The surface that this binder covers is part acidic and part greasy: a loop rich in negative charge lies beside a patch of aromatic and aliphatic side chains on neighbouring strands. It belongs to a NUDIX domain-containing protein from the archaeon Candidatus Aenigmatarchaeota. The binder is a nanobody, a single antibody domain that reaches its target mainly through three loops, CDR1, CDR2 and CDR3. All structures here are computed, and each change in binding reflects how a structure prediction model scores that variant's interface; nothing has been measured.

Target sequence: MKIPRIVASVILKKENKILLVKEVLEDFNEHWIFPGGGVDFGETIFDAAKREVKEEIGLDIEIKEFLGFKEAIFPKYDYHTLIFFFMAEPLNNKIIKSDKILDARYFTKEEIKNLKLVQSAEWILEDVYKKGILG
Starting nanobody, the first parent sequence: QVQLVESGGGLVRTGGSLRLSCAASGSIGSKYVTKWYRQAPGLQREWIATISSNGKTYYASSVEGRFTGSRENEETVYLYLNNLEPEDTAVYYCEVVFGGGWISYWGQGTQVTVSS

Backbone model:
């Protein structure tokens, strides 16, 4: 039985910047993406968001706002994902990235313009900008 | 329909070597990333290696220098495990990622057991 995958993504804000992580996600290209990942059976989407950020970059977070969701459906590949995204603030400041993460940094809105983003991150950023999260 | 099969696991003594393979079939093209993970009993799944479509490789610090990934062809990636230690005992999984990072598939895993 095929069911949609559920993903939690985190817009982690500190001052007027948001955190992105760099990962190899397409061919030999390195792309920036929001931290996050799949929701495990039996955990809430809030717990998944906190767990994924802790695992990837070592930060504890406080969820501040549910910003919305995006739905990606590619029938050719039997692919269906719901991406829930939240605005959050860090509870500590020392980034300890896992080895899978090539880089993790906070960026201003202007700095983001120069980044190579995965398509899902571009899609979520449209909503982030509409909500004025980065002024 | 994409199918992803890991193979090459088994029982080996400390200091030994194995070659794992990850074979992807279906109509996903040639531009995909293969990632390797392992999961020991009671532990979280650990990323260990990434191999791009043109063979560029990335490794976790825990395996760098001992494990080597290579792309054999458009369908098959190998992971060579050398100087194996009991701590390398785990189920090894591959993941392929494509479609701009949106689409991923996972294999069923292959067991590696390293005896002292």
């Amino acid at each position: 039985m095929k069911i949609p995958r559920i993903v939690a993504s985190v817009i982690l804000k500190k001052e007027n910047k948001i955190l992105l992580v760099k990962e190899v996600l397409e061919d030999f290209n390195e792309h920036w993406i929001f931290p996050g990942g799949g929701v495990d059976f039996g955990e809430t989407i809030f717990d998944a968001a906190k767990r994924e950020v802790k695992e990837e970059i070592g930060l504890d977070i406080e969820i501040k706002e549910f910003l919305g969701f995006k739905e990606a459906i590619f029938p050719k590949y039997d692919y269906h994902t719901l991406i829930f995204f939240f605005m959050a603030e860090p509870l500590n400041n020392k980034i300890i990235k896992s080895d899978k993460i090539l880089d993790a940094r906070y960026f201003t809105k202007e700095e983001i313009k120069n980044l190579k983003l995965v398509q899902s991150a571009e899609w979520i950023l449209e909503d982030v900008y509409k909500k004025g999260i980065l002024g | 329909q994409v199918q992803l099969v890991e193979s090459g696991g088994g029982l080996v003594r400390t200091g030994g070597s194995l070659r794992l393979s990850c074979a992807a079939s279906g109509s996903i093209g040639s531009k995909y990333v293969t990632k390797w993970y392992r999961q020991a009993p009671g532990l979280q799944r650990e990323w260990i290696a990434t191999i791009s479509s043109n063979g560029k490789t990335y490794y976790a610090s825990s395996v760098e220098g001992r494990f080597t990934g290579s792309r054999e062809n458009e369908e098959t990636v190998y992971l060579y495990l050398n100087n194996l230690e009991p701590e390398d005992t785990a189920v090894y999984y591959c993941e392929v990622v494509f479609g701009g990072g949106w689409i991923s598939y996972w294999g069923q895993g292959t067991q590696v057991t390293v005896s002292s």

Residues are numbered sequentially along each chain, not by an antibody scheme. In the starting model, binder K31 and K35 (CDR1) form salt bridges with target D27 and E23. Y58 (CDR2) packs on target V24 and L102 and hydrogen-bonds to E30. In CDR3, F98, W102, I103 and Y105 cover the greasy patch around target F74, Y77 and Y79.

The first mutant carries V to R at position 33, in CDR1. It is less likely to bind, by the model. In the parent sequence V33 packs on target V24, E26 and D27; R33 has no placement the model trusts. Arginine could in principle pair with the acidic residues, but its size and charge probably suit this snug spot poorly. The parent sequence stays.

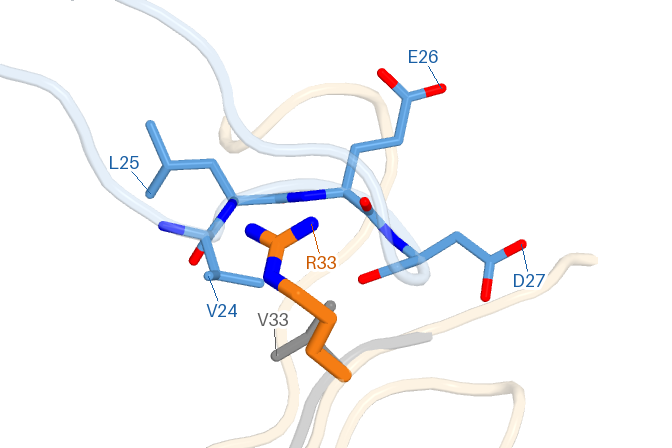
V to R at position 33, laid onto the earlier pose near target V24, L25, E26 and D27, with the old side chain gray, the new one orange and the target blue. In every panel, a dashed line is a polar contact in that particular model; the text follows the consensus of the predictions, so the two can differ.

The next mutant pairs Y to W at position 58 with I to G at position 103. The modelled interface deteriorates, and the parent sequence is kept. Y58 had its packing and its hydrogen bond to target E30, while I103 packed on target F74, Y77 and Y79. Neither replacement is placed confidently. Glycine has no side chain to cover those aromatics, a likely cost, though the pair cannot be separated.

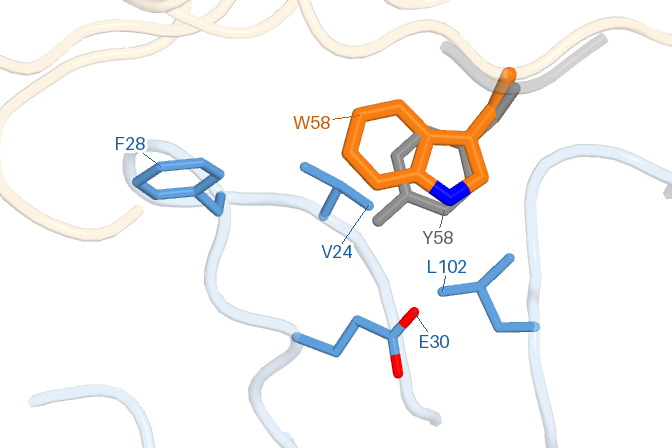
Y to W at position 58, with target V24, F28, E30 and L102.

Then come N to D at position 54 and F to L at position 98. This mutant, too, is less likely to bind, by the model, and is set aside. N54 packs on target F28 and F98 on target Y77; the model is unsure where either new side chain goes. Aspartate adds negative charge near an already acidic loop, which may hurt, but the leucine could equally be responsible.

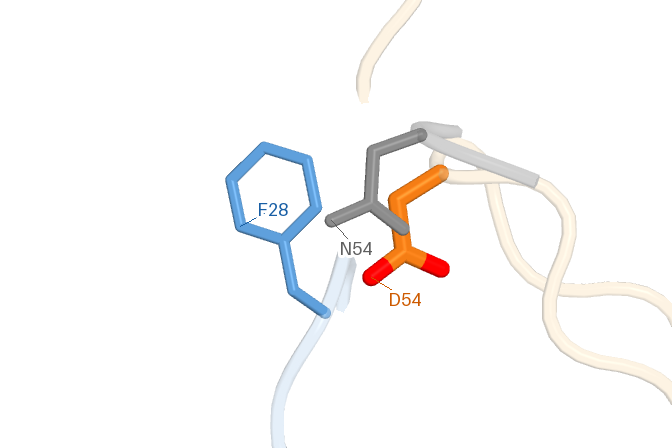
N to D at position 54, with target F28.

A single mutation follows, S to A at position 52, in CDR2. The modelled interface improves, and this mutant becomes the parent sequence. A52 still packs on target F28, as S52 did, and V97 in CDR3 now packs on target L25. Losing a polar hydroxyl beside a phenylalanine plausibly helps.

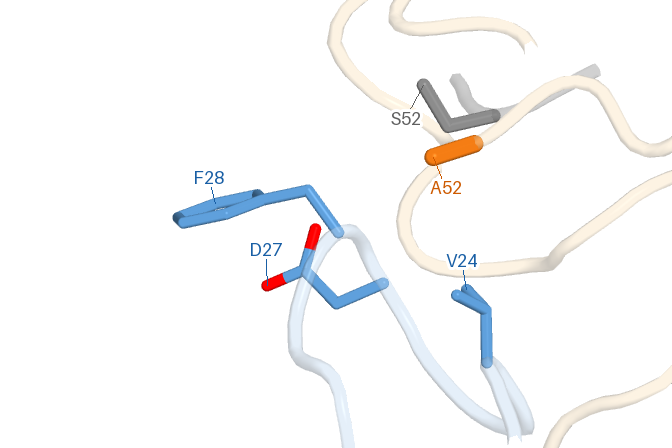
S to A at position 52, with target V24, D27 and F28.

On that background, K to Y at position 35 is combined with Y to K at position 58. Binding becomes less likely, by the model, so the parent sequence stands. K35 held a salt bridge with target E23 and a side-chain hydrogen bond to the backbone of V24. Tyrosine cannot supply that positive charge, and the lysine at 58 does not visibly make up for it: neither new residue has a reliable position.

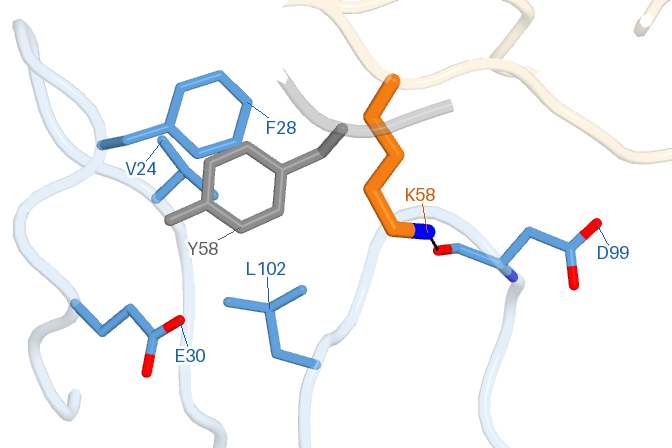
Y to K at position 58, with target V24, F28, E30, D99 and L102.

Next, I to V at position 28 is joined by G to Y at position 99. The modelled interface is essentially unchanged, and the parent sequence is retained. Y99 packs on target F74 and Y77, where G99 made only fleeting contact with the target, but the smaller V28 loses its predecessor's steady hold on Y77. Gain and loss may roughly cancel.

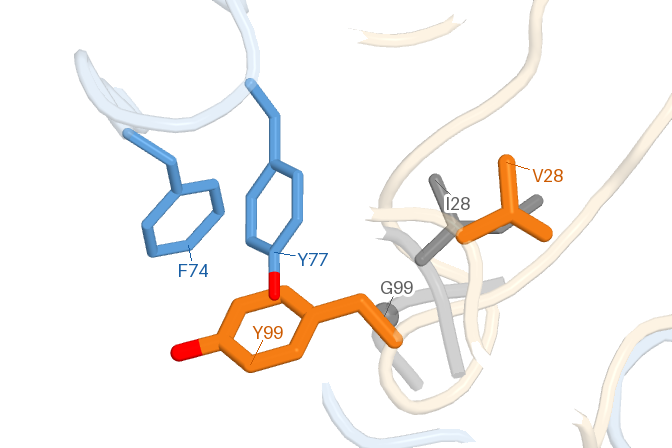
I to V at position 28 and G to Y at position 99, with target F74 and Y77.

In the following mutant, G becomes K at position 101, in CDR3. The modelled interface deteriorates sharply, and the mutation is dropped. G101 only grazes target L25 and E26, yet K101 cannot be placed with confidence. A long side chain probably does not fit where glycine brings the loop close, even with an acidic residue nearby.

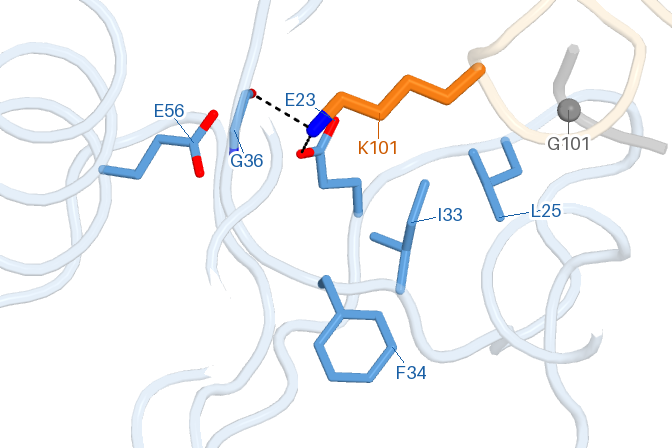
G to K at position 101, with target E23, L25, I33, F34, G36 and E56.

Two CDR3 mutations come next: G to L at position 99 and W to L at position 102. This mutant is far more likely to bind, by the model, and becomes the parent sequence. L99 packs on target F74 and Y77. L102 keeps F74 and W123 but gives up A72, I83 and S120, and its backbone hydrogen bond moves from Y79 to T81. Elsewhere, G101 and S104 gain backbone hydrogen bonds to L25 and Y79. Two greasy, flexible side chains may suit this patch better than one bulky ring, but the pair shares the credit.

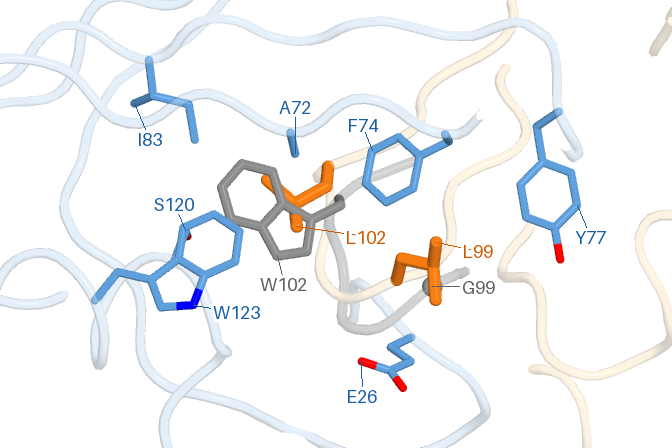
G to L at position 99 and W to L at position 102, with target E26, A72, F74, Y77, I83, S120 and W123.

The next mutant changes A to S at position 52 and L to W at position 102, both back to the starting residues, while L99 remains. It is far less likely to bind, by the model, and is not carried forward. S52 loses the packing on target F28. W102, however, touches more of the target than L102 did, including A72, I83 and Q119, so the contacts do not explain the size of the drop.

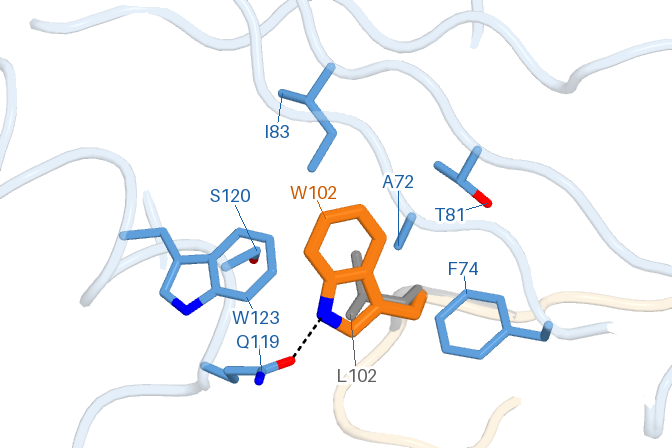
L to W at position 102, with target A72, F74, T81, I83, Q119, S120 and W123.

Now Y becomes S at position 105. The modelled interface worsens greatly, and the parent sequence stays. Y105's side chain hydrogen-bonds to the backbone of target Y77 and packs on Y79; S105 keeps no steady contact. Serine is probably too small to replace the ring. Contacts from K31, A52 and S53 to the acidic loop vanish too.

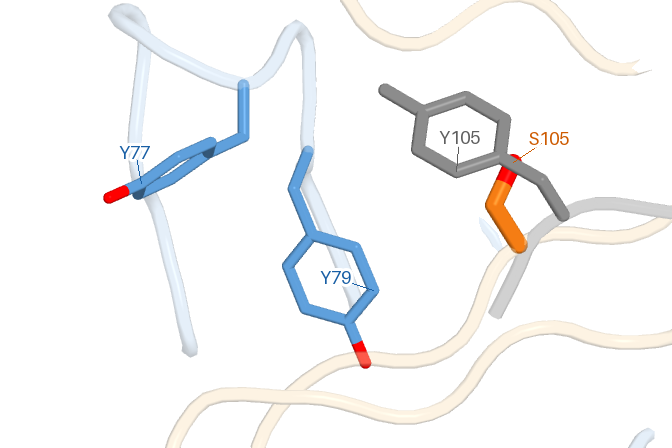
Y to S at position 105, with target Y77 and Y79.

Position 105 changes again, Y to R, alongside S to H at position 104. By the model, binding is much less likely, and the pair is discarded. R105 still hydrogen-bonds to the backbone of target Y77 but no longer packs on Y79, and H104 loses the backbone hydrogen bond to Y79. The missing aromatic packing may matter, although H104 may share the blame.

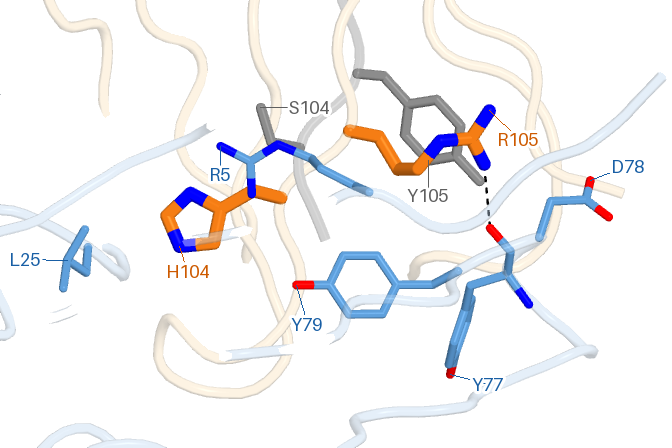
S to H at position 104 and Y to R at position 105, with target R5, L25, Y77, D78 and Y79.

G to N at position 100 is tried alone. The result is a far weaker modelled interface, and the parent sequence holds. The backbone of G100 hydrogen-bonds to target E26; N100 has no dependable pose. Glycine's lack of a side chain is probably what lets the loop sit there.

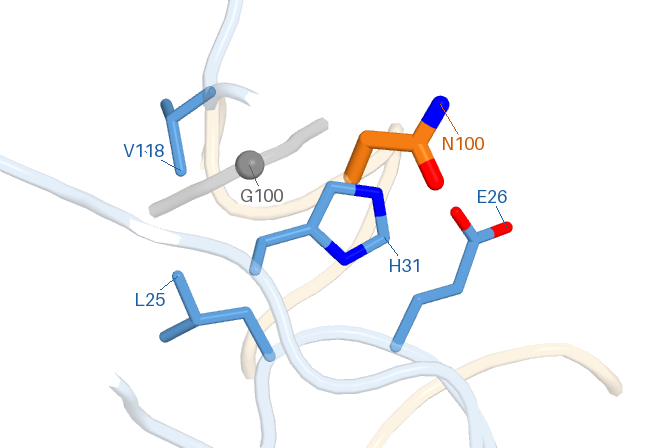
G to N at position 100, with target L25, E26, H31 and V118.

Another mutant puts H in place of G at position 100 and I in place of Y at position 58. It is much less likely to bind, by the model, and goes no further. H100 does make new contacts, with target E26 and H31, but I58 only brushes the target and cannot hydrogen-bond to E30 as Y58 did. That lost polar contact may contribute; the effects cannot be divided.

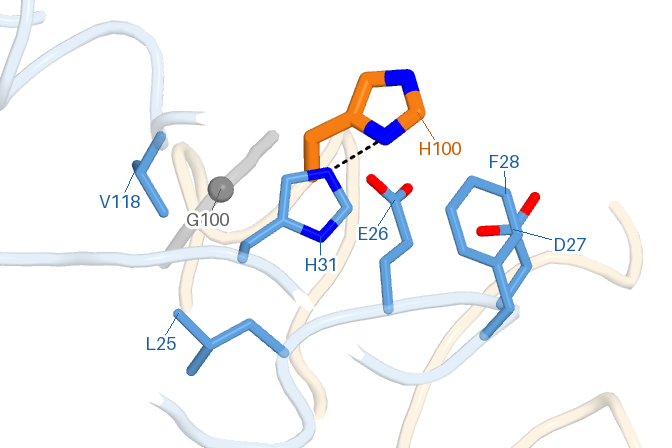
G to H at position 100, with target L25, E26, D27, F28, H31 and V118.

A to T at position 52 is then combined with F to L at position 98. The modelled interface deteriorates, and the parent sequence is unchanged. T52 packs on target D27 instead of F28, while L98 still packs on Y77. Threonine's added bulk and polarity may disturb the fit, as V33 also loses V24 and L25.

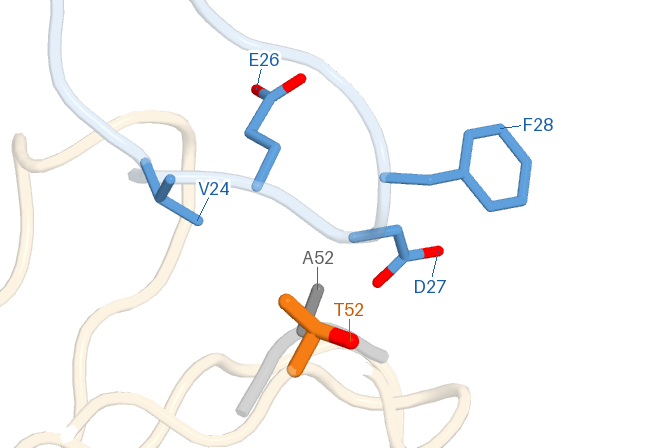
A to T at position 52, with target V24, E26, D27 and F28.

The next pair is V to I at position 33 and Y to R at position 105. Binding is far less likely, by the model, and neither mutation is kept. V33 packs on target V24, L25, E26 and D27, and Y105 holds Y77 and Y79; both replacements lack a trustworthy position. Arginine again removes an aromatic ring, but the slightly larger isoleucine could also be at fault.

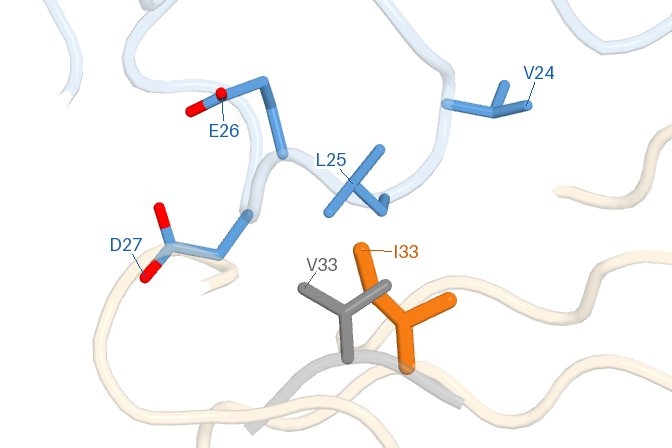
V to I at position 33, with target V24, L25, E26 and D27.

S to F at position 104 stands alone. This mutant's modelled interface is far poorer, leaving the parent sequence in place. S104's backbone hydrogen bond to target Y79 gives way to F104 packing on R5 and V7. The large ring probably shifts the loop: L102 loses its bond to T81, and K56 its salt bridge with E30.

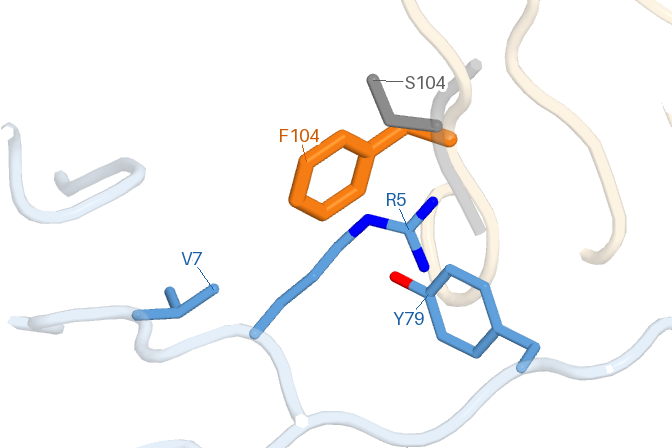
S to F at position 104, with target R5, V7 and Y79.

Finally, Y becomes F at position 58. The mutant is much less likely to bind, by the model, and is rejected. Phenylalanine keeps the ring and lacks only the hydroxyl, so the lost hydrogen bond to target E30 is the likeliest cause, though F58 has no confident placement.

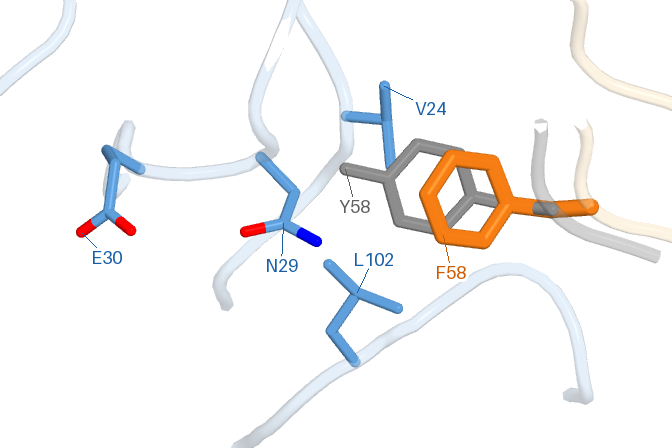
Y to F at position 58, with target V24, N29, E30 and L102.

The best design therefore carries A52, L99 and L102, and its modelled interface is far better than the starting one.

Final nanobody sequence: QVQLVESGGGLVRTGGSLRLSCAASGSIGSKYVTKWYRQAPGLQREWIATIASNGKTYYASSVEGRFTGSRENEETVYLYLNNLEPEDTAVYYCEVVFLGGLISYWGQGTQVTVSS

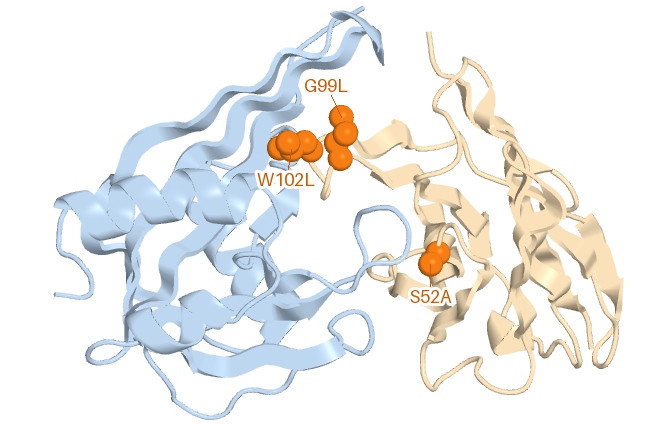
The whole final complex, with the target pale blue, the binder pale orange and the side chains that differ from the start as orange spheres.

What does this target want from a binder? The predictions favor positive charge facing its acidic loop: K35 pairs with E23 and K56 with E30, though K35 was replaced only alongside another mutation and K56 never. Position 58 wants tyrosine, for both ring and hydroxyl; phenylalanine alone fails in the model, and tryptophan, lysine and isoleucine fare no better in pairs. Position 52 favors small alanine beside F28, and position 33 favors valine over arginine. Against the greasy patch, leucines at 99 and 102 work well together, but their separate shares are unknown. Tyrosine at 105 looks important, since serine alone is much worse and arginine fails in both pairs. Finally, the predictions advise against side chains at glycines 100 and 101, and against a bulky ring at serine 104.